Varying an antibody against a YgiT-type zinc finger

The target is a YgiT-type zinc finger domain from the Terrabacteria group of bacteria. The site we are studying combines cysteine-bearing loops, strands rich in glutamate and a short stretch of helix.

Target sequence: MFQCQVCGSDRCHTEYVSEVFKINGKFHLVESIPATVCDCCGEETFSRETTERIRVMLHSQQQPVRSVSLDVFSFNEAV

Starting antibody Fv: VH: QITLKESGPTLVKPTQTLTLTCTVSGFSLTDFSVHWIRQPPGKALEWLGVIARFDVKEYNAAFMSRLTITKDNSKNQVVLTMNNMDPVDTATYYCARRLVGQRALGYWGQGTLVTVSS VL: DIQMTQSPSSLSASVGDRVTITCKASQDIDEYLAWYQQKPGKAPKLLIYDADNRATGVPDRFSGSGYGTDFTFTISSLQPEDIATYFCQQDDPTPFTFGQGTKLEIK

Predicted complex (target, then binder):
């Protein structure tokens, strides 16, 4: 039975979200992650199963479906 | 990179109203709730409240009568207002955000010490 | 409100020792417990979420376990940089509540 940890609502729906994870200094984008979203306040959480699948995916030899580029900027300028 | 930073006065007189601003970067307030937590010197952390992405607010009942949390999504700011400050309200005040998809608070501001004294 | 009780309130141990801290919730909170490290003058740092998951970048010597009301936090081999206060937090439901903390010192 769903109960939102923030507002206590018992109504939710599933949304699919994308997020970037940093593993060993390297960024990984994971798309289409199923999240439970509270209908009232919008708070979203992953199930324990979803969290574990992400961990296994990112620490395995599984090949990405594609790659994207990230620009890296440095704030710290030596003078 | 995800950051939160608390700003506002460091000294407040008893009965005055405290206003603190949490400025966020690296995420949108339309996507994540922001929590306020305080820590009196040498004591446990106390959760004050949260403003969720759909603007729903929840307050700790102990502070509810004098606490207001608001936000401005376009300015990346969350504002804490606490009325009728007392010396027992002396604490370091933090704003914090959860991890993606998790309940735990993985991102914290550096905190700002607010002293309530005559 | 759910009360979180930590034990011990302070602890002194040697480098290389195994350190164990416990946290008890006043009612069933399933796995919804986090552990934080806080060094003097600094914000809390999340170490463990959902009772047994290490946050990104947290060394393997830190671990957690438990479900329901009884939770354990372990440092498998204490290092000098682990001097800090450690505390638990329940995060379902609001109001979120914190343990009073365990001050860890190295002797």
């Amino acid at each position: 039975m769903f109960q939102c940890q923030v507002c206590g609502s018992d109504r939710c729906h599933t949304e699919y979200v994308s997020e970037v994870f940093k593993i060993n200094g390297k960024f990984h984008l994971v798309e289409s992650i199923p999240a439970t979203v509270c209908d009232c306040c919008g708070e979203e959480t992953f199930s324990r199963e979803t969290t574990e699948r992400i961990r296994v995916m990112l620490h395995s030899q599984q090949q990405p479906v594609r790659s994207v580029s990230l620009d890296v900027f440095s704030f710290n300028e030596a003078v | 990179q995800i950051t939160l930073k608390e700003s506002g006065p460091t000294l407040v007189k008893p009965t005055q109203t405290l206003t603190l601003t949490c400025t966020v970067s690296g995420f949108s307030l339309t996507d994540f709730s922001v929590h306020w937590i305080r820590q009196p010197p040498g004591k446990a952390l106390e959760w004050l409240g949260v403003i969720a992405r759909f603007d729903v607010k929840e307050y700790n009942a102990a502070f509810m009568s004098r606490l207001t949390i608001t936000k401005d999504n376009s300015k990346n700011q969350v504002v804490l207002t606490m009325n009728n400050m007392d010396p027992v309200d002396t604490a370091t005040y933090y704003c914090a955000r959860r991890l993606v998809g998790q309940r735990a608070l993985g991102y914290w501001g550096q905190g700002t010490l607010v002293t309530v004294s005559s | 409100d759910i009360q979180m009780t930590q034990s011990p309130s302070s602890l002194s141990a040697s480098v290389g020792d195994r350190v164990t801290i416990t946290c008890k919730a006043s009612q069933d909170i399933d796995e919804y417990l986090a552990w934080y490290q806080q060094k003097p003058g600094k914000a809390p740092k999340l170490l463990i979420y959902d009772a047994d998951n290490r946050a990104t970048g947290v060394p393997d010597r830190f671990s957690g376990s438990g479900y329901g009301t009884d939770f354990t936090f372990t440092i498998s081999s204490l290092q000098p940089e682990d001097i800090a206060t450690y505390f638990c937090q329940q995060d379902d439901p609001t109001p979120f509540t914190f343990g009073q903390g365990t001050k860890l010192e190295i002797k």

Antibody residues carry the prefix H: for the heavy chain or L: for the light chain, and target residues carry none. Numbering runs sequentially along each chain. Every structure and every change in binding described here is computed, and none is measured. Each variant is made from the working design, meaning the best so far, and is compared with it.

1. Is H:V56W+H:R103Q tolerated without loss of affinity? No, predicted affinity falls, and the start remains the working design. There, H:Val56 in CDR-H2 rests against Cys40 and Cys41, while H:Arg103 in CDR-H3 lies along Gln5 and Thr45. The variant cannot be placed reliably on the target. Tryptophan may be too bulky or glutamine too short, but we cannot separate their effects.

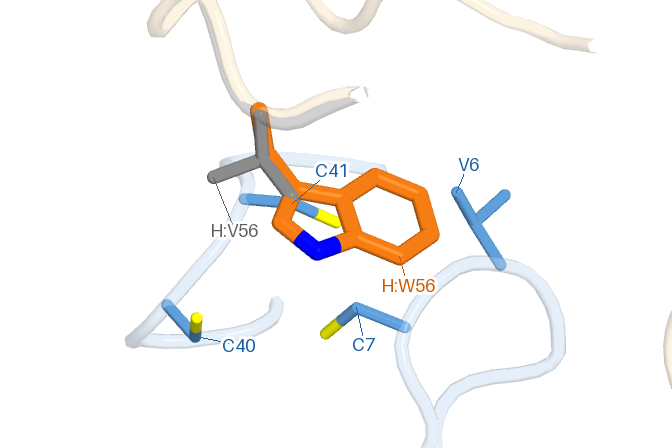
H:V56W overlaid on the earlier design's pose, with the old side chain in gray, the new one in orange and target Val6, Cys7, Cys40 and Cys41 in blue. Each close-up shows one of several predicted models, with close polar atoms joined by dashes; the text counts only contacts that most of the models share.

2. Where does H:E58R land relative to the working design? Above it in predicted binding, so the edit is carried forward. H:Glu58 in CDR-H2 sits against Val6 and Cys7. Arginine keeps that packing and adds a hydrogen bond to the Cys7 backbone. It can donate to a carbonyl where glutamate cannot, and its positive charge probably suits this acidic target.

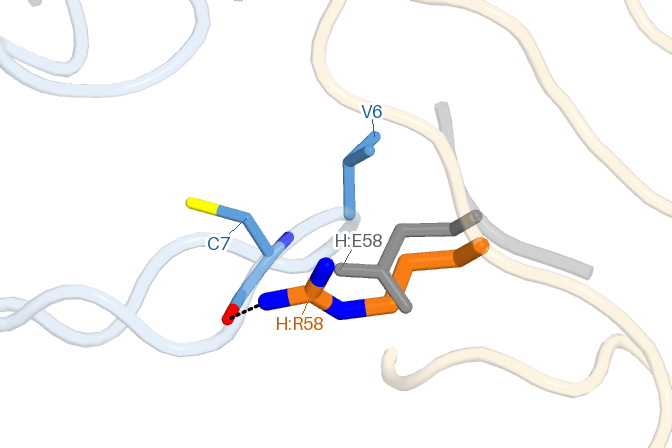
H:E58R beside target Val6 and Cys7.

3. Does the H:R103P variant still hold onto the target as well as before? No, it is predicted to hold less well, and arginine stays. H:Arg103 reaches Gln5 and Thr45, whereas the variant yields no dependable binding geometry. Proline lacks that reach and may also bend CDR-H3. Since the variant with glutamine here also fell, a long side chain plausibly matters.

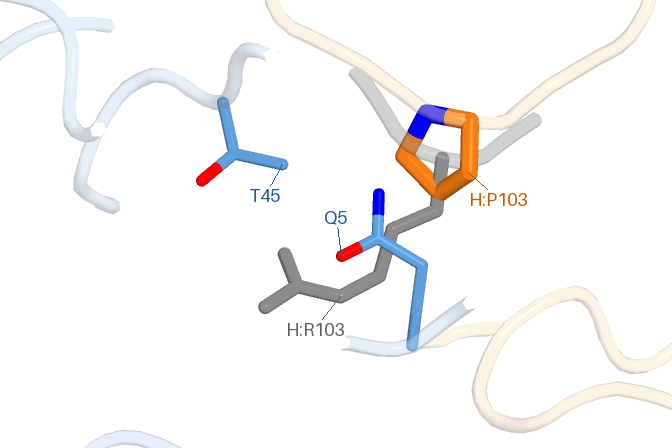
H:R103P with target Gln5 and Thr45.

4. Is L:D52P tolerated? Yes, computed affinity is about unchanged, and the working design stands. L:Asp52 in CDR-L2 forms a salt bridge with Arg48 on the helix, while proline makes no lasting contact. The bridge appears to add little, perhaps because water competes well for both charges.

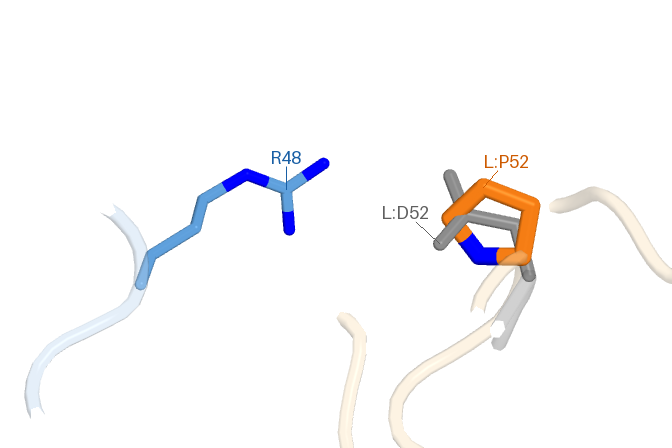
L:D52P near target Arg48.

5. Where does L:T94E land? Far below the working design in the predictions, so it is set aside. L:Thr94 in CDR-L3 pairs its backbone with that of Gln5 and hydrogen-bonds to the Val6 backbone. With glutamate, the antibody's placement becomes uncertain. A longer, charged side chain is probably hard to accommodate so close to the target's main chain.

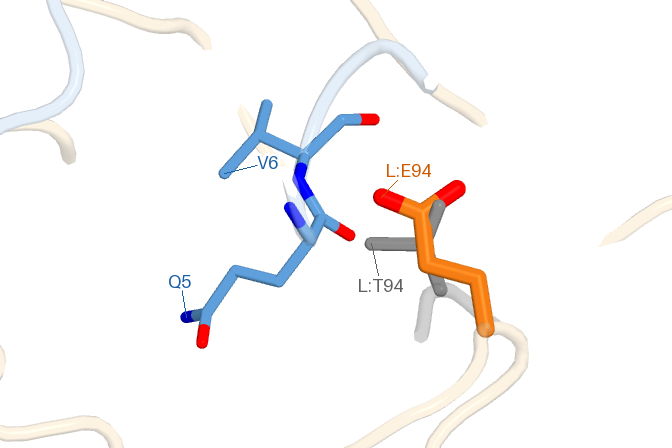
L:T94E beside target Gln5 and Val6.

6. Does the L:P93I variant hold on as well as before? Yes, it is expected to hold even better, and it becomes the working design. Both proline and isoleucine only graze Gln5, so direct contact does not explain the gain. Nearby, L:Phe96 takes over from L:Asp92 in packing against Gln5, suggesting that CDR-L3 settles differently without the proline.

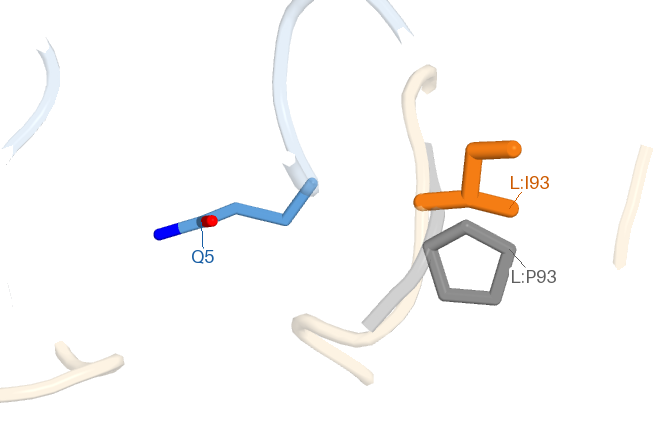
L:P93I near target Gln5.

7. Can the design take H:R58K+H:R98K+L:I93N without losing affinity? Yes, predicted affinity stays about level, and the variant is not adopted. H:Lys58 still meets Val6 and Cys7 but loses the hydrogen bond to Cys7. In CDR-H3, H:Lys98 keeps the salt bridge to Glu43, shifts its packing from Gln5 to Glu43 and bonds to the Glu44 backbone. L:Asn93 merely brushes Gln5, as isoleucine does, and L:Thr94 loses its backbone pairing with Gln5. Gains and losses may cancel.

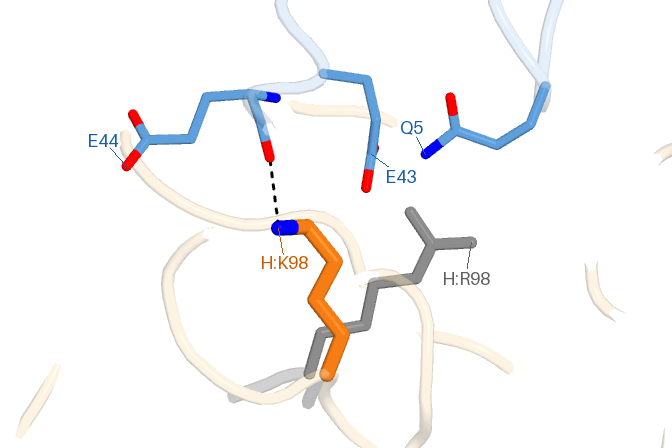
H:R98K with target Gln5, Glu43 and Glu44.

8. Where does H:S33R+H:R103Y stand against the working design? Far below it in modelled binding, and neither edit is kept. H:Ser33 in CDR-H1 hydrogen-bonds to Glu43, and H:Arg103 leans on Gln5, but the variant gives no trustworthy complex. Arginine may overfill the serine's space, and tyrosine may poorly replace a flexible, charged side chain. Either could be responsible.

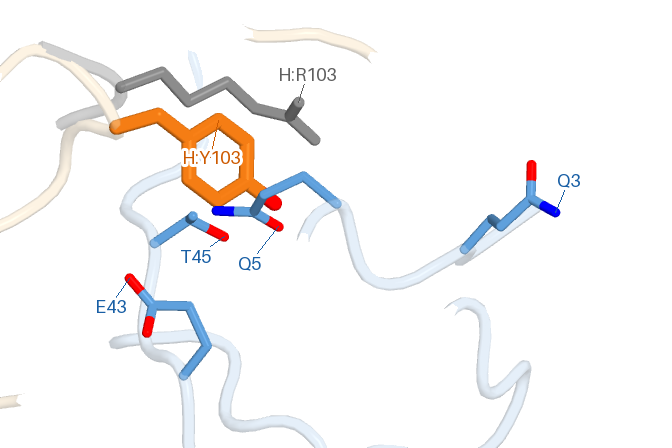
H:R103Y overlaid on the earlier design's pose, with target Gln3, Gln5, Glu43 and Thr45.

9. With H:S33K alone, does the antibody hold on as well? No, its predicted hold is much weaker, so serine stays. We might expect lysine to turn the hydrogen bond with Glu43 into a salt bridge, yet no convincing bound arrangement emerges. Size seems to count for more than complementary charge here, which also fits the arginine variant.

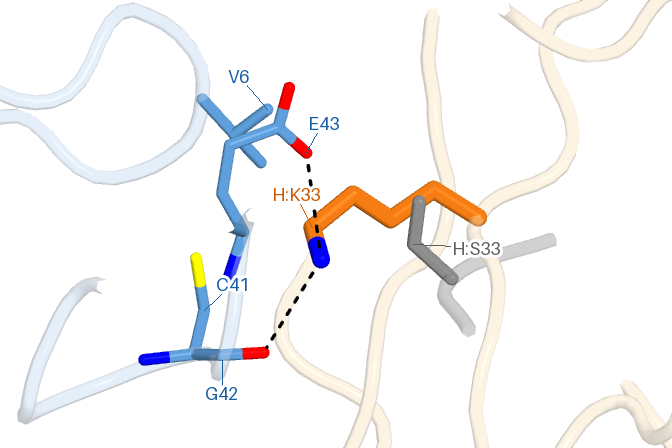
H:S33K among target Val6, Cys41, Gly42 and Glu43.

10. Is L:T94I tolerated without loss of affinity? Yes, the prediction hardly moves, and the working design keeps threonine. Isoleucine preserves the backbone pairing with Gln5 while giving up the hydrogen bond and packing with Val6. The hydroxyl therefore looks dispensable, and the trouble with glutamate more likely lies in its charge or shape. Threonine and isoleucine are both neutral and branch close to the backbone.

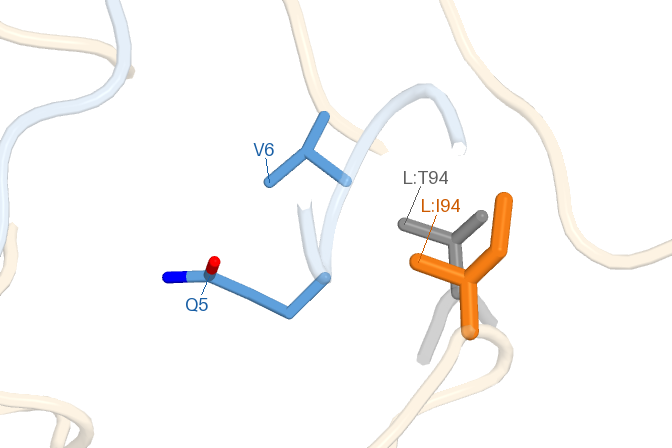
L:T94I beside target Gln5 and Val6.

11. Where does H:R98K+L:N53F land? Above the working design in computed binding, and both edits go forward. L:Asn53 in CDR-L2 only skims Arg48 and Thr51, whereas phenylalanine lays its broad ring against both and against Glu52. H:Lys98 again leaves Gln5, keeps its bridge to Glu43 and bonds to the Glu44 backbone, while H:Val100 loses touch with Phe46. Better coverage of the helix is an appealing explanation, but neither edit is tested alone.

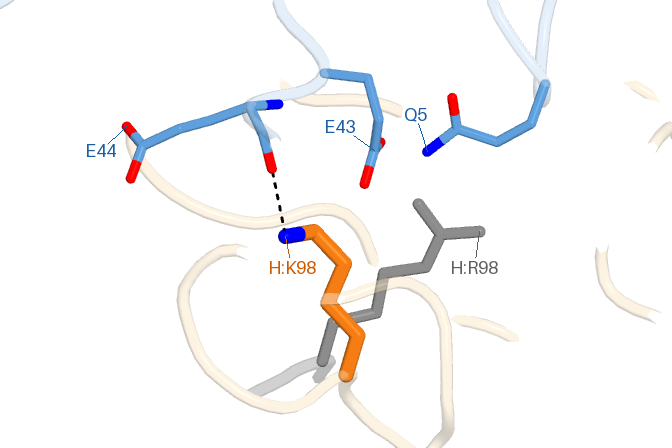
H:R98K shown against target Gln5, Glu43 and Glu44.

12. Does H:K98I+H:V100K+L:D91T hold the target as well as before? Yes, and even better by prediction, making this the working design. H:Ile98 gives up the bonds to Glu43 and Glu44 and scarcely reaches either. Where H:Val100 touches Glu19 and Phe21, lysine stretches along Val17, Glu19 and Phe46 and forms a salt bridge with Glu44. L:Thr91, like the aspartate, has only marginal contact with Gln5. Moving the positive charge along CDR-H3 may help, as may removing a negative charge from CDR-L3.

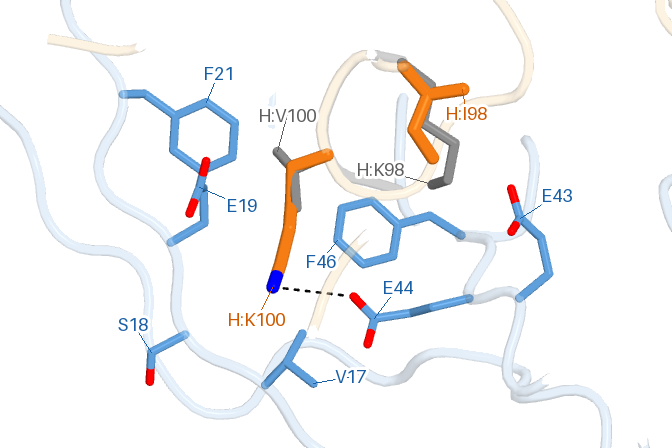
H:V100K and H:K98I with target Val17, Glu19, Phe21, Glu43, Glu44 and Phe46.

13. Is H:S33L+H:G101E+L:Y49F tolerated? No, predicted affinity drops sharply, and all are discarded. In the working design, H:Ser33 bonds to Glu43, H:Gly101 in CDR-H3 pairs with the Phe46 backbone, and the framework residue L:Tyr49 touches Thr51. The variant has no well-defined placement. Leucine cannot supply serine's hydrogen bond, and glutamate brings bulk and negative charge toward an acidic strand, but the blame cannot be assigned to any one edit.

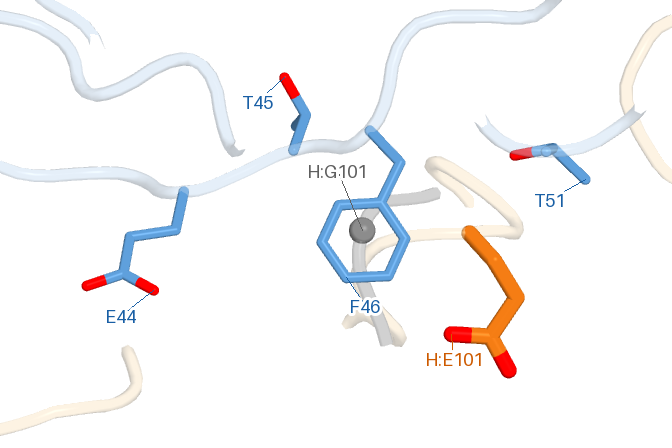
H:G101E near target Glu44, Thr45, Phe46 and Thr51.

14. Where does H:F54R land relative to the working design? On par in predicted binding, so phenylalanine remains. At this CDR-H2 position, both residues pair with the Cys41 backbone and lie against Cys41 and Gly42. Arginine adds a hydrogen bond to the Asp39 backbone without evident benefit. The shared contacts seem to matter more than an aromatic ring.

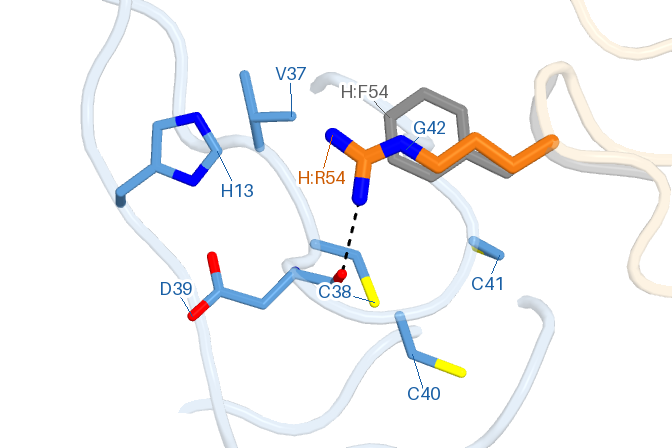
H:F54R with target Asp39, Cys40, Cys41 and Gly42.

15. Does the H:G101L variant still hold on as well? No, its modelled hold is far weaker, and glycine is retained. Leucine packs against Phe21 and Phe46, but the backbone hydrogen bond to Phe46 disappears. H:Lys100 also loses Val17 and Phe46, and H:Gln102 loses its hydrogen bond to Thr51, although H:Arg103 gains one to Gln5. Making room for the side chain apparently displaces the loop, costing more than the new packing returns.

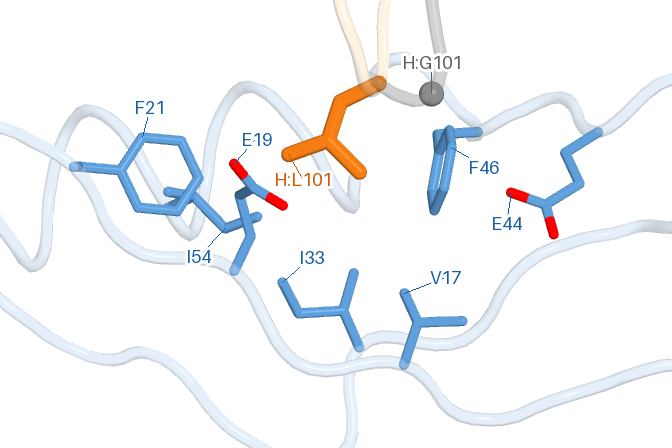
H:G101L among target Val17, Glu19, Phe21, Ile33, Phe46 and Ile54.

16. Can H:R53H+H:R58L+H:G101A be made without loss of affinity? No, the predicted loss is large, and the working design stands. H:Arg53 in CDR-H2 bonds to the backbone at Cys41 and Gly42, H:Arg58 at Cys7, and H:Gly101 at Phe46. The variant's complex is too uncertain to read. Each edit could disturb a bond to the target's main chain, so we cannot say whether alanine alone would be tolerated.

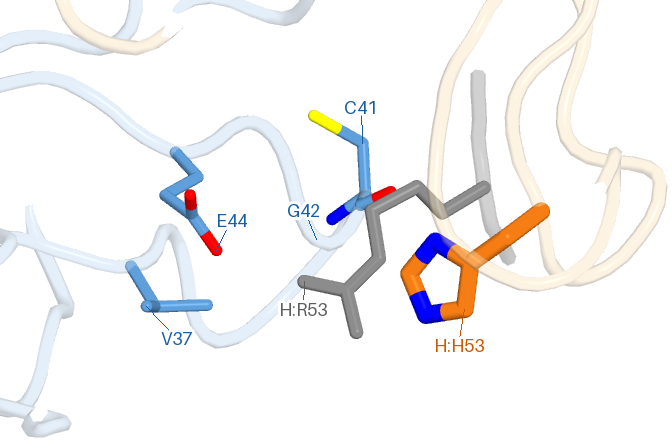
H:R53H overlaid on the earlier design's pose, with target Val37, Cys41, Gly42 and Glu44.

The best design overall is variant 12, which differs from the start by H:E58R+H:R98I+H:V100K+L:N53F+L:D91T+L:P93I. It is predicted to bind far better than the start, and its interface is modelled with confidence.

Final sequence: VH: QITLKESGPTLVKPTQTLTLTCTVSGFSLTDFSVHWIRQPPGKALEWLGVIARFDVKRYNAAFMSRLTITKDNSKNQVVLTMNNMDPVDTATYYCARILKGQRALGYWGQGTLVTVSS VL: DIQMTQSPSSLSASVGDRVTITCKASQDIDEYLAWYQQKPGKAPKLLIYDADFRATGVPDRFSGSGYGTDFTFTISSLQPEDIATYFCQQTDITPFTFGQGTKLEIK

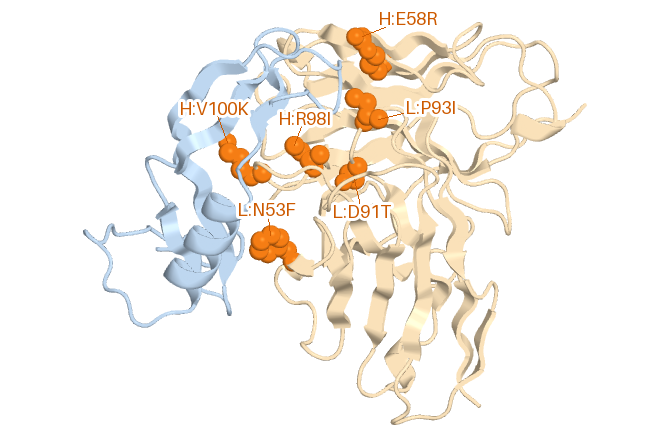
The final complex, with the target in pale blue, the antibody in pale orange and side chains that differ from the start as orange spheres.

So what does this target want from a binder? The predictions favor close hydrogen bonding to its backbone: H:Arg53 and H:Phe54 at Cys41 and Gly42, H:Arg58 at Cys7, H:Gly101 at Phe46, and L:Thr94 at Gln5 and Val6. They favor small residues at H:Ser33 and H:Gly101, long positive ones at H:Arg58 and H:Arg103, a neutral branched one at L:Thr94, and L:Ile93 over proline. H:Lys100 beside the acidic strands and L:Phe53 on the helix also look useful, though each arrives with other edits.

There is latitude at H:Phe54 and L:Asp52. What the predictions disfavor is bulk in place of H:Ser33 or H:Gly101, glutamate in place of L:Thr94, and proline in place of H:Arg103. An attractive charge or an extra hydrophobic contact is expected to help only where there is room for it.